Biochemist: Which surface does the binder cover on this PepSY-like domain-containing protein from Segetibacter sp.?

The target sequence: MKNLLVLIVLSTTVVCCNEHELKEKDVPASVKEAFKKQFPEAKEVEWNNEEGKFEASYEQNDKEMSTVFSAAGVAEETEIEIKKEELPAAALTYISQNYKDEKIDETAKITKANGEINFEAEVKKTDLIFDANGNFLLSKDVKEEDKD

The starting 71-residue minibinder: QRRRRLLRRLRRIKRRIKRAQRRLAELRQQLASGQPSPAEQAEIQIAIRRIKKRLRELLRMYRRLARQLRQ

In silico complex, binder last:
Amino acid sequence: MKNLLVLIVLSTTVVCCNEHELKEKDVPASVKEAFKKQFPEAKEVEWNNEEGKFEASYEQNDKEMSTVFSAAGVAEETEIEIKKEELPAAALTYISQNYKDEKIDETAKITKANGEINFEAEVKKTDLIFDANGNFLLSKDVKEEDKD
Amino acid sequence: QRRRRLLRRLRRIKRRIKRAQRRLAELRQQLASGQPSPAEQAEIQIAIRRIKKRLRELLRMYRRLARQLRQ
């Protein structure tokens, strides 16, 4: 009885979905080598499986950053915490016009492998996405959005 | 120390939530475009279900850690 219960618990924890935090040993050497080369000063590194890709979350120069790598070690997307003053002027205008007097809580710059840049700003419980020129693209509620 | 570690974990989980939401929106836009073949539509629907499950789990973790921060 005890041994069966232990096996069941272990099986359920192993089968848990893609959100499982990865040990460094579970990250391909090519990815770890690419990460160390590109971000040699990163600290507090945490790895996660992201739909078959490898996400590093880390701090560099006192900024929260994350990078999603292919299994081959190609950096596909890098996100960096920025200050709100680094948002494009058009994005700041959009926020001031549509969220008058609301505090901007968090902002980030997202760079994709093809060079595409997006900016992200959280205002209240809403996450706003802008293109490189500051044009509004979409908004999402940070809270639970899709109930099943 | 404990508080600082909790805040770091909360920020990283929130970042993962936001990225999952962006991916979900992209997949939904692909379906709405009408361009994917029926086989591609099936693959996109599987991906959407996976992301929604992941999003529920991330939100649950976030709420749990946020409660610990209020102690």

Structural biologist: It covers a glutamate-rich face made mostly of strands. Its first helix presents arginines and lysines to that face, and its second adds peripheral contacts. All structures and binding changes here are computed, not measured. The starting design is the reference until a mutant improves on it.

Biochemist: With M61I, would the binder hold on more firmly?

Structural biologist: No, far less firmly, by prediction. M61, on helix 2, only grazes target E19, and the mutant cannot be placed reliably. So faint a contact doesn't explain the loss.

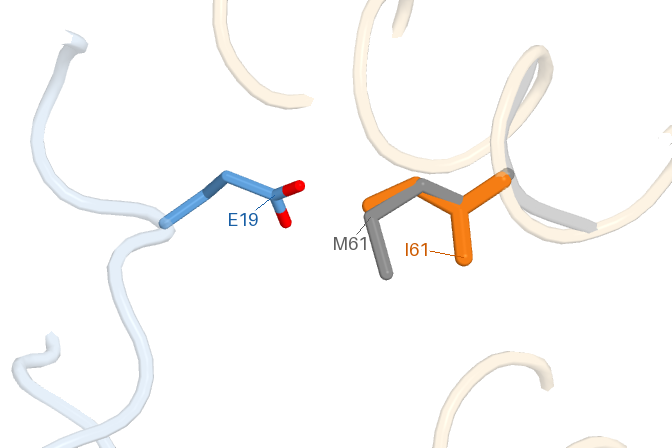
M61I overlaid on the reference pose near target E19, with the old side chain gray, the new one orange and target residues blue. These views use one predicted model apiece and draw its polar contacts as dashes; the discussion ignores those that don't recur across predictions.

Biochemist: Where does R12F stand against the reference?

Structural biologist: Behind it in predicted binding. R12, on helix 1, forms salt bridges with target E46 and E64 and hydrogen-bonds to the E44 backbone. Phenylalanine still rests against target E46 and S57 but cannot make those polar links. The pose shifts, and new bridges from binder R8 and R15 apparently don't compensate.

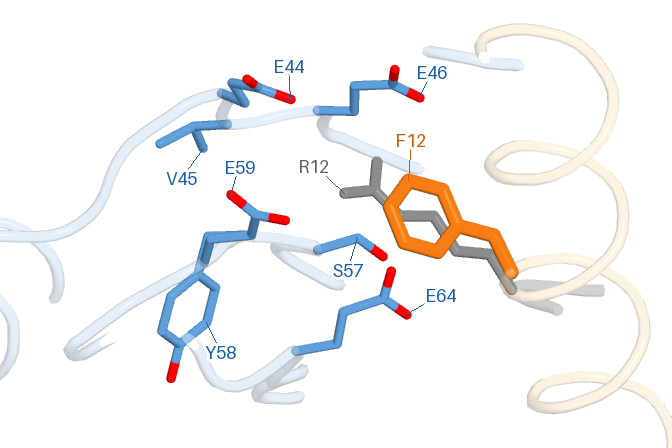
R12F with target E44, E46, S57 and E64.

Biochemist: What is the expected effect of K14Q+R15G?

Structural biologist: Much weaker predicted binding, with no dependable pose. On helix 1, K14 pairs with target E106 and E122, and R15 with E79 and E120. Both charges disappear, and glycine may loosen the helix, but the effects can't be separated.

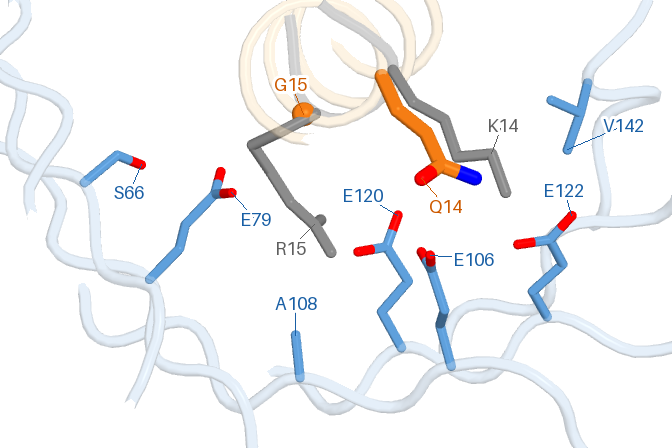
K14Q+R15G overlaid on the reference pose near target E79, E106, E120 and E122.

Biochemist: Would R19Q give a firmer hold?

Structural biologist: No, a far weaker one is predicted, and the placement becomes uncertain. R19, on helix 1, bridges to target E50, E55 and E79, hydrogen-bonds to S66 and lies against V68. Shorter, neutral glutamine probably cannot satisfy that acidic cluster.

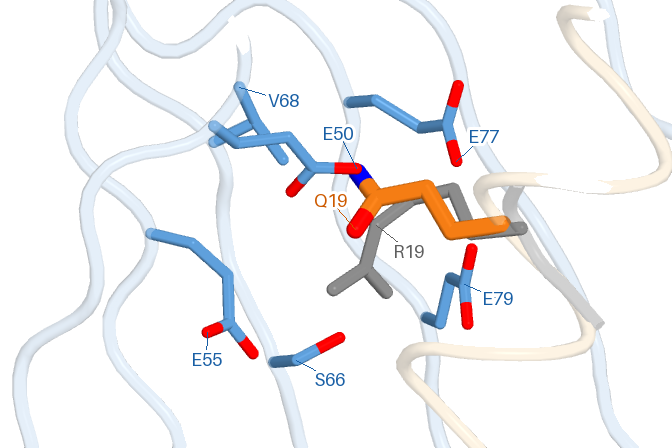
R19Q overlaid on the reference pose among target E50, E55, S66, V68 and E79.

Biochemist: How does E26W compare with the reference?

Structural biologist: Far behind in modelled binding, without a trustworthy pose. E26, on helix 1, forms a salt bridge with target K112. Losing that pairing or accommodating a bulky ring could be responsible.

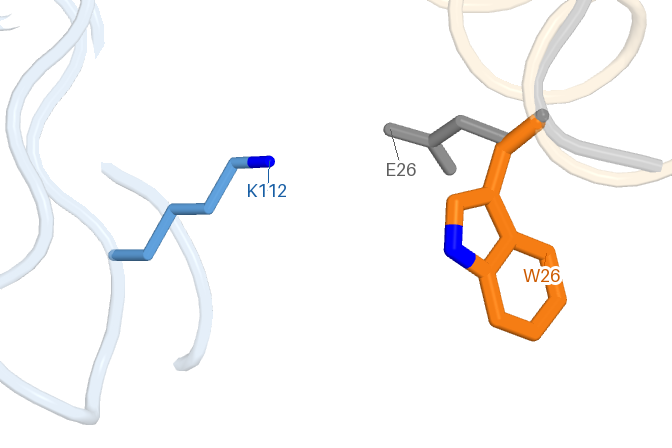
E26W overlaid on the reference pose beside target K112.

Biochemist: What should I expect from R16T+R22A+E57L?

Structural biologist: Sharply diminished binding is predicted, with no settled arrangement. Binder R16 pairs with target E46 and E55, and R22 with target E77, E79 and E120. Removing E57 from helix 2 might ease repulsion from target E19, but losing the arginines plausibly outweighs that.

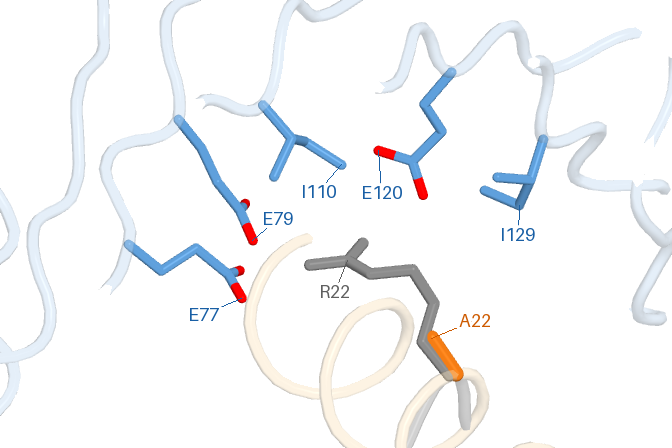
R22A overlaid on the reference pose near target E77, E79, I110, E120 and I129.

Biochemist: Would K18A+L58F+L59F grip more tightly?

Structural biologist: No, much less tightly in the prediction, which finds no reliable fit. Binder K18 bridges to target E106, E122 and D127, which alanine cannot do. On helix 2, L58 brushes target E19 and L59 leans on target K143. I suspect the lost lysine, though the new rings may contribute.

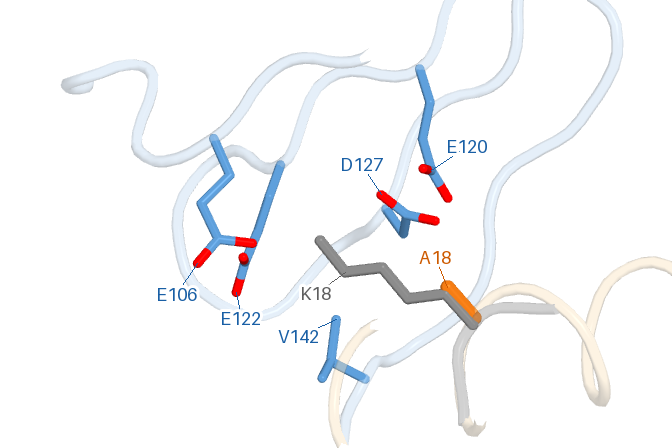
K18A overlaid on the reference pose near target E106, E122, D127 and V142.

Biochemist: Where does R8E+R15G+R28Q fall?

Structural biologist: Far behind the reference in predicted binding, its placement unresolved. R28Q removes a positive charge near target K140, which might help. However, R8E turns attraction to target E44 into likely repulsion, and R15G again removes bridges to target E79 and E120. No substitution can be blamed alone.

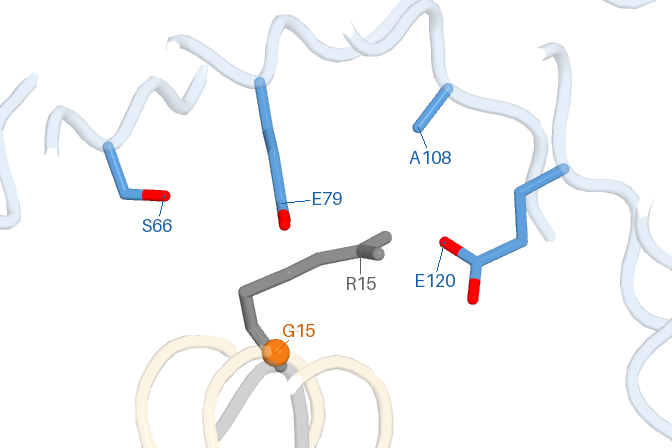
R15G overlaid on the reference pose near target S66, E79 and E120.

Biochemist: What is R23L expected to do?

Structural biologist: It is expected to diminish binding greatly, leaving no convincing pose. R23, on helix 1, has no consistent target partner, so the contacts don't explain this.

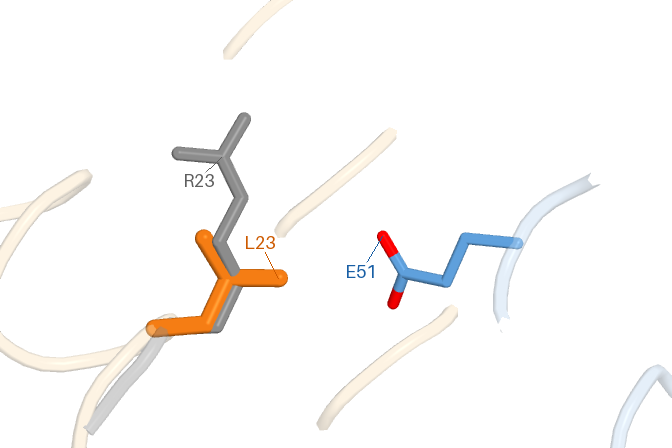
R23L overlaid on the reference pose near target E51.

Biochemist: Would R23Y+R54Y+L59W hold the target more firmly?

Structural biologist: Yes, more firmly by prediction, and it becomes the reference. Binder Y23 touches and hydrogen-bonds to target E50. On helix 2, Y54 keeps the arginine's contacts with target N48 and E50, loses its bond to the N49 backbone and adds H20, while W59 extends from target K143 to E144. The broad rings may together outweigh losses elsewhere, including binder K14's bridge to target E106 and K18's to target D127.

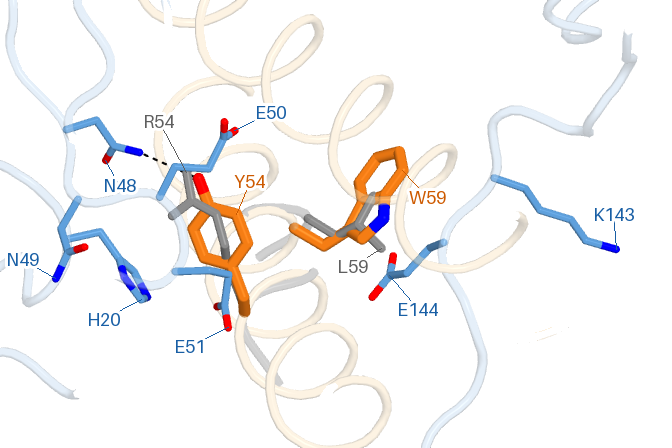
R54Y+L59W with target H20, N48, E50, K143 and E144.

Biochemist: Where does L55G stand against this reference?

Structural biologist: Far behind in computed binding, with no secure placement. L55 only skims target E145, so I would infer that glycine destabilizes helix 2 or the binder's own packing.

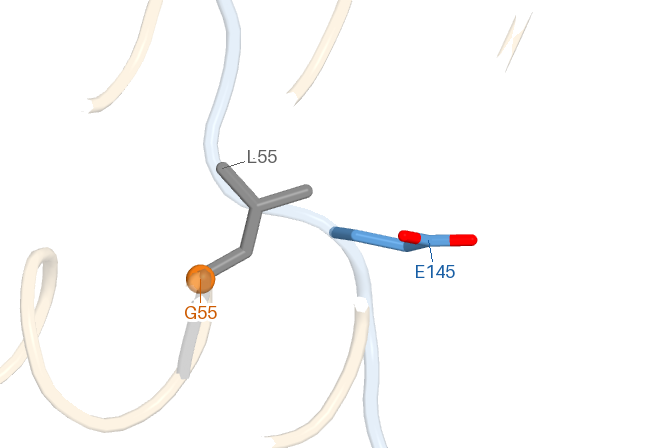
L55G overlaid on the reference pose near target E145.

Biochemist: What is the expected effect of R11K+R22H+E26Y?

Structural biologist: A large predicted drop in binding. On helix 1, K11 pairs with target E81 instead of E64. H22 touches target K140 but lacks the arginine's bridges to E77 and E79. Binder position 26 has no lasting contact before or after. The pose shifts and binder R15 also loses its bridges, so disrupted charge pairing is a plausible cause.

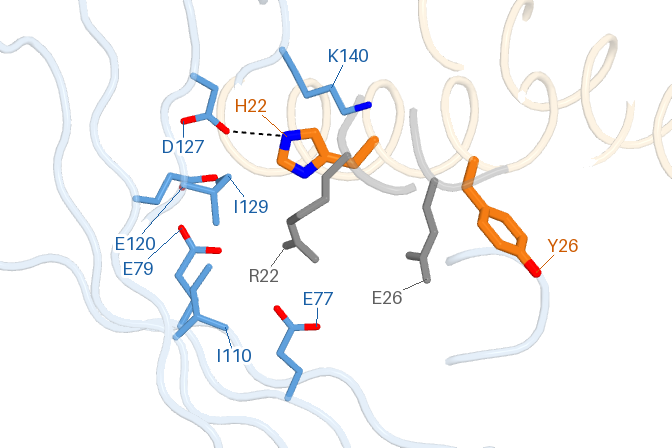
R22H+E26Y with target E77, E79, I129 and K140.

Biochemist: Would R9K make the hold firmer?

Structural biologist: Yes, it is predicted to, and it is carried forward. On helix 1, R9 pairs with target E21, whereas lysine pairs with E46 on a target strand. Binder Q21 also gains a hydrogen bond to the target's D141 backbone. The shorter side chain may seat the helix better while preserving its charge.

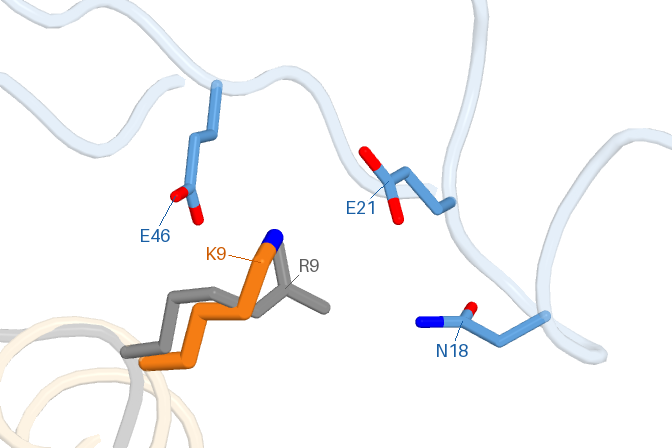
R9K with target N18, E21 and E46.

Biochemist: How does L24R+A25V compare?

Structural biologist: Ahead in predicted binding, making it the new reference. On helix 1, A25 scarcely reaches target K140, while valine nestles against L138 and K140. Binder position 24 merely trades a glancing contact with target E145 for one with D148. Binder Y23 gains contact with target E77, and R28 loses its bridge to target E145. Valine's added nonpolar surface is an appealing explanation, but it isn't isolated.

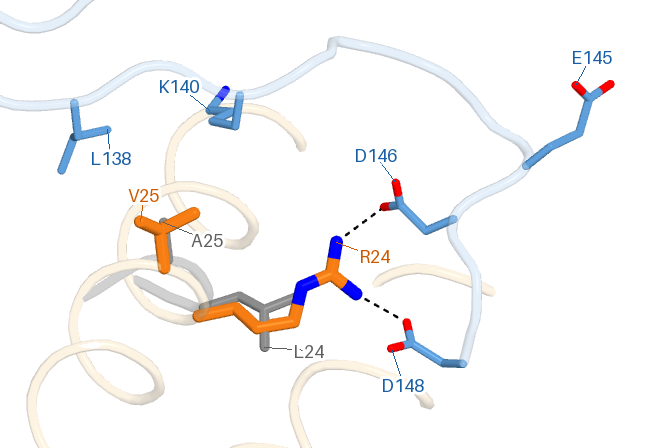
L24R+A25V with target L138, K140, E145 and D148.

Biochemist: What should Q21N+Q29M do to binding?

Structural biologist: Essentially no effect is expected, so the reference stays. On helix 1, the shorter N21 still touches target K140 but loses hydrogen bonds to it and the D141 backbone. M29 lies against target L138, which glutamine only brushes. These changes may offset each other.

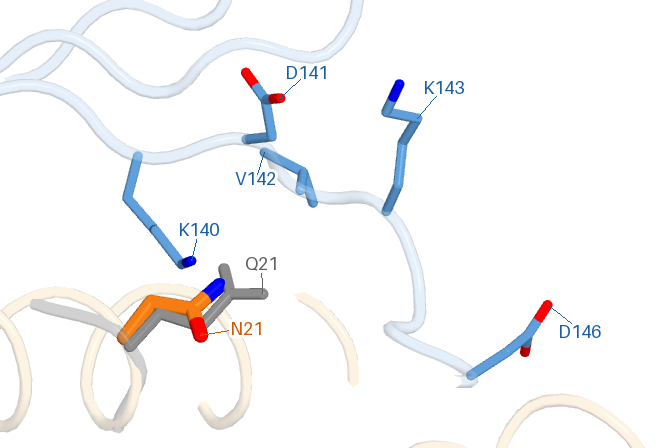
Q21N with target K140, D141 and V142.

Biochemist: Would R15M bind more firmly?

Structural biologist: No, about as firmly by prediction, and it isn't kept. In this reference, R15 only grazes target E64, S66, E79 and E81. Methionine settles against E79, while binder R22 loses its bridge there. Charge at position 15 seems dispensable here, so the earlier R15G results may reflect glycine, the accompanying substitutions or the different background.

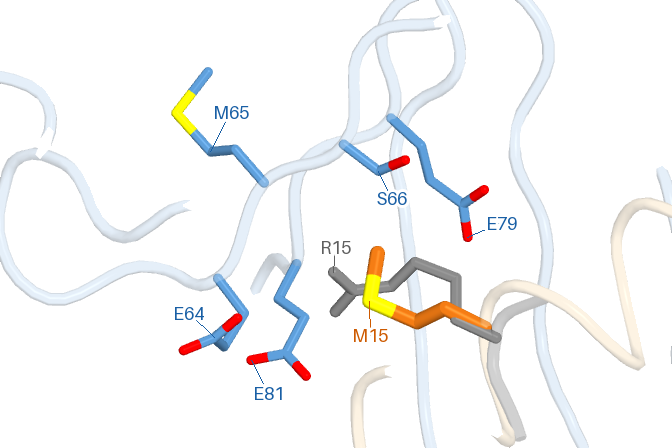
R15M with target E64, S66, E79 and E81.

Biochemist: Where does P38G+M61I stand?

Structural biologist: Level in predicted binding, so the reference is unchanged. Position 38, on helix 2, makes no regular target contact either way, and I61 touches target N18 where methionine touches C17. M61I alone is strongly disfavored in the starting design, so its effect appears to depend on context.

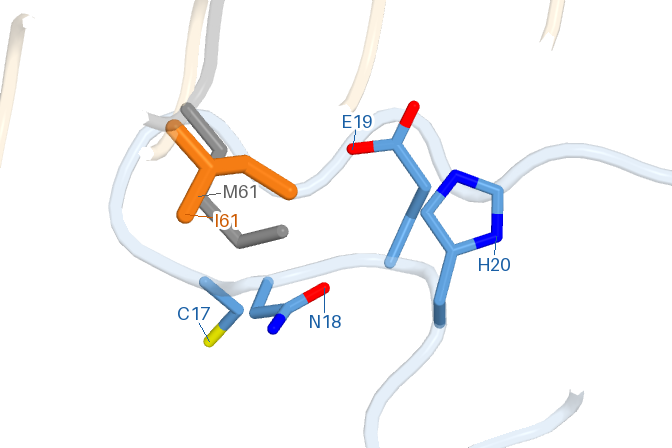
M61I with target C17, N18, E19 and H20.

Biochemist: Which design comes out best overall?

Structural biologist: The one carrying R9K+R23Y+L24R+A25V+R54Y+L59W, predicted to bind far better than the start, with a confidently modelled interface.

Its sequence: QRRRRLLRKLRRIKRRIKRAQRYRVELRQQLASGQPSPAEQAEIQIAIRRIKKYLRELWRMYRRLARQLRQ

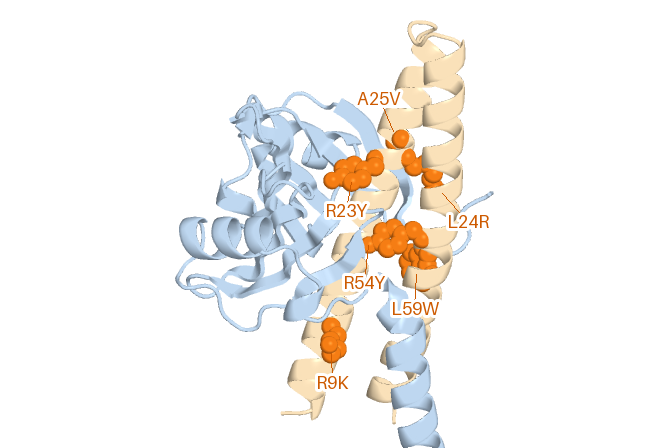
The final complex, with the target pale blue, the binder pale orange and side chains that differ from the start as orange spheres.

Biochemist: So what does this target want from a binder?

Structural biologist: The predictions favor long, positive side chains along helix 1, facing the target's glutamates. Single substitutions support arginine at binder positions 12 and 19 and lysine at 9. Binder R16, K18 and R22 also make salt bridges, though their evidence comes from combined mutants, while position 15 tolerates methionine.

Around that charged center, they favor aromatics at binder positions 23, 54 and 59 as a group, and V25, against target L138 and K140, together with R24. They argue against stripping the central charges, putting glycine at binder position 55, or introducing R23L or E26W into the starting design. Even a residue that hardly meets the target may not be safe to replace.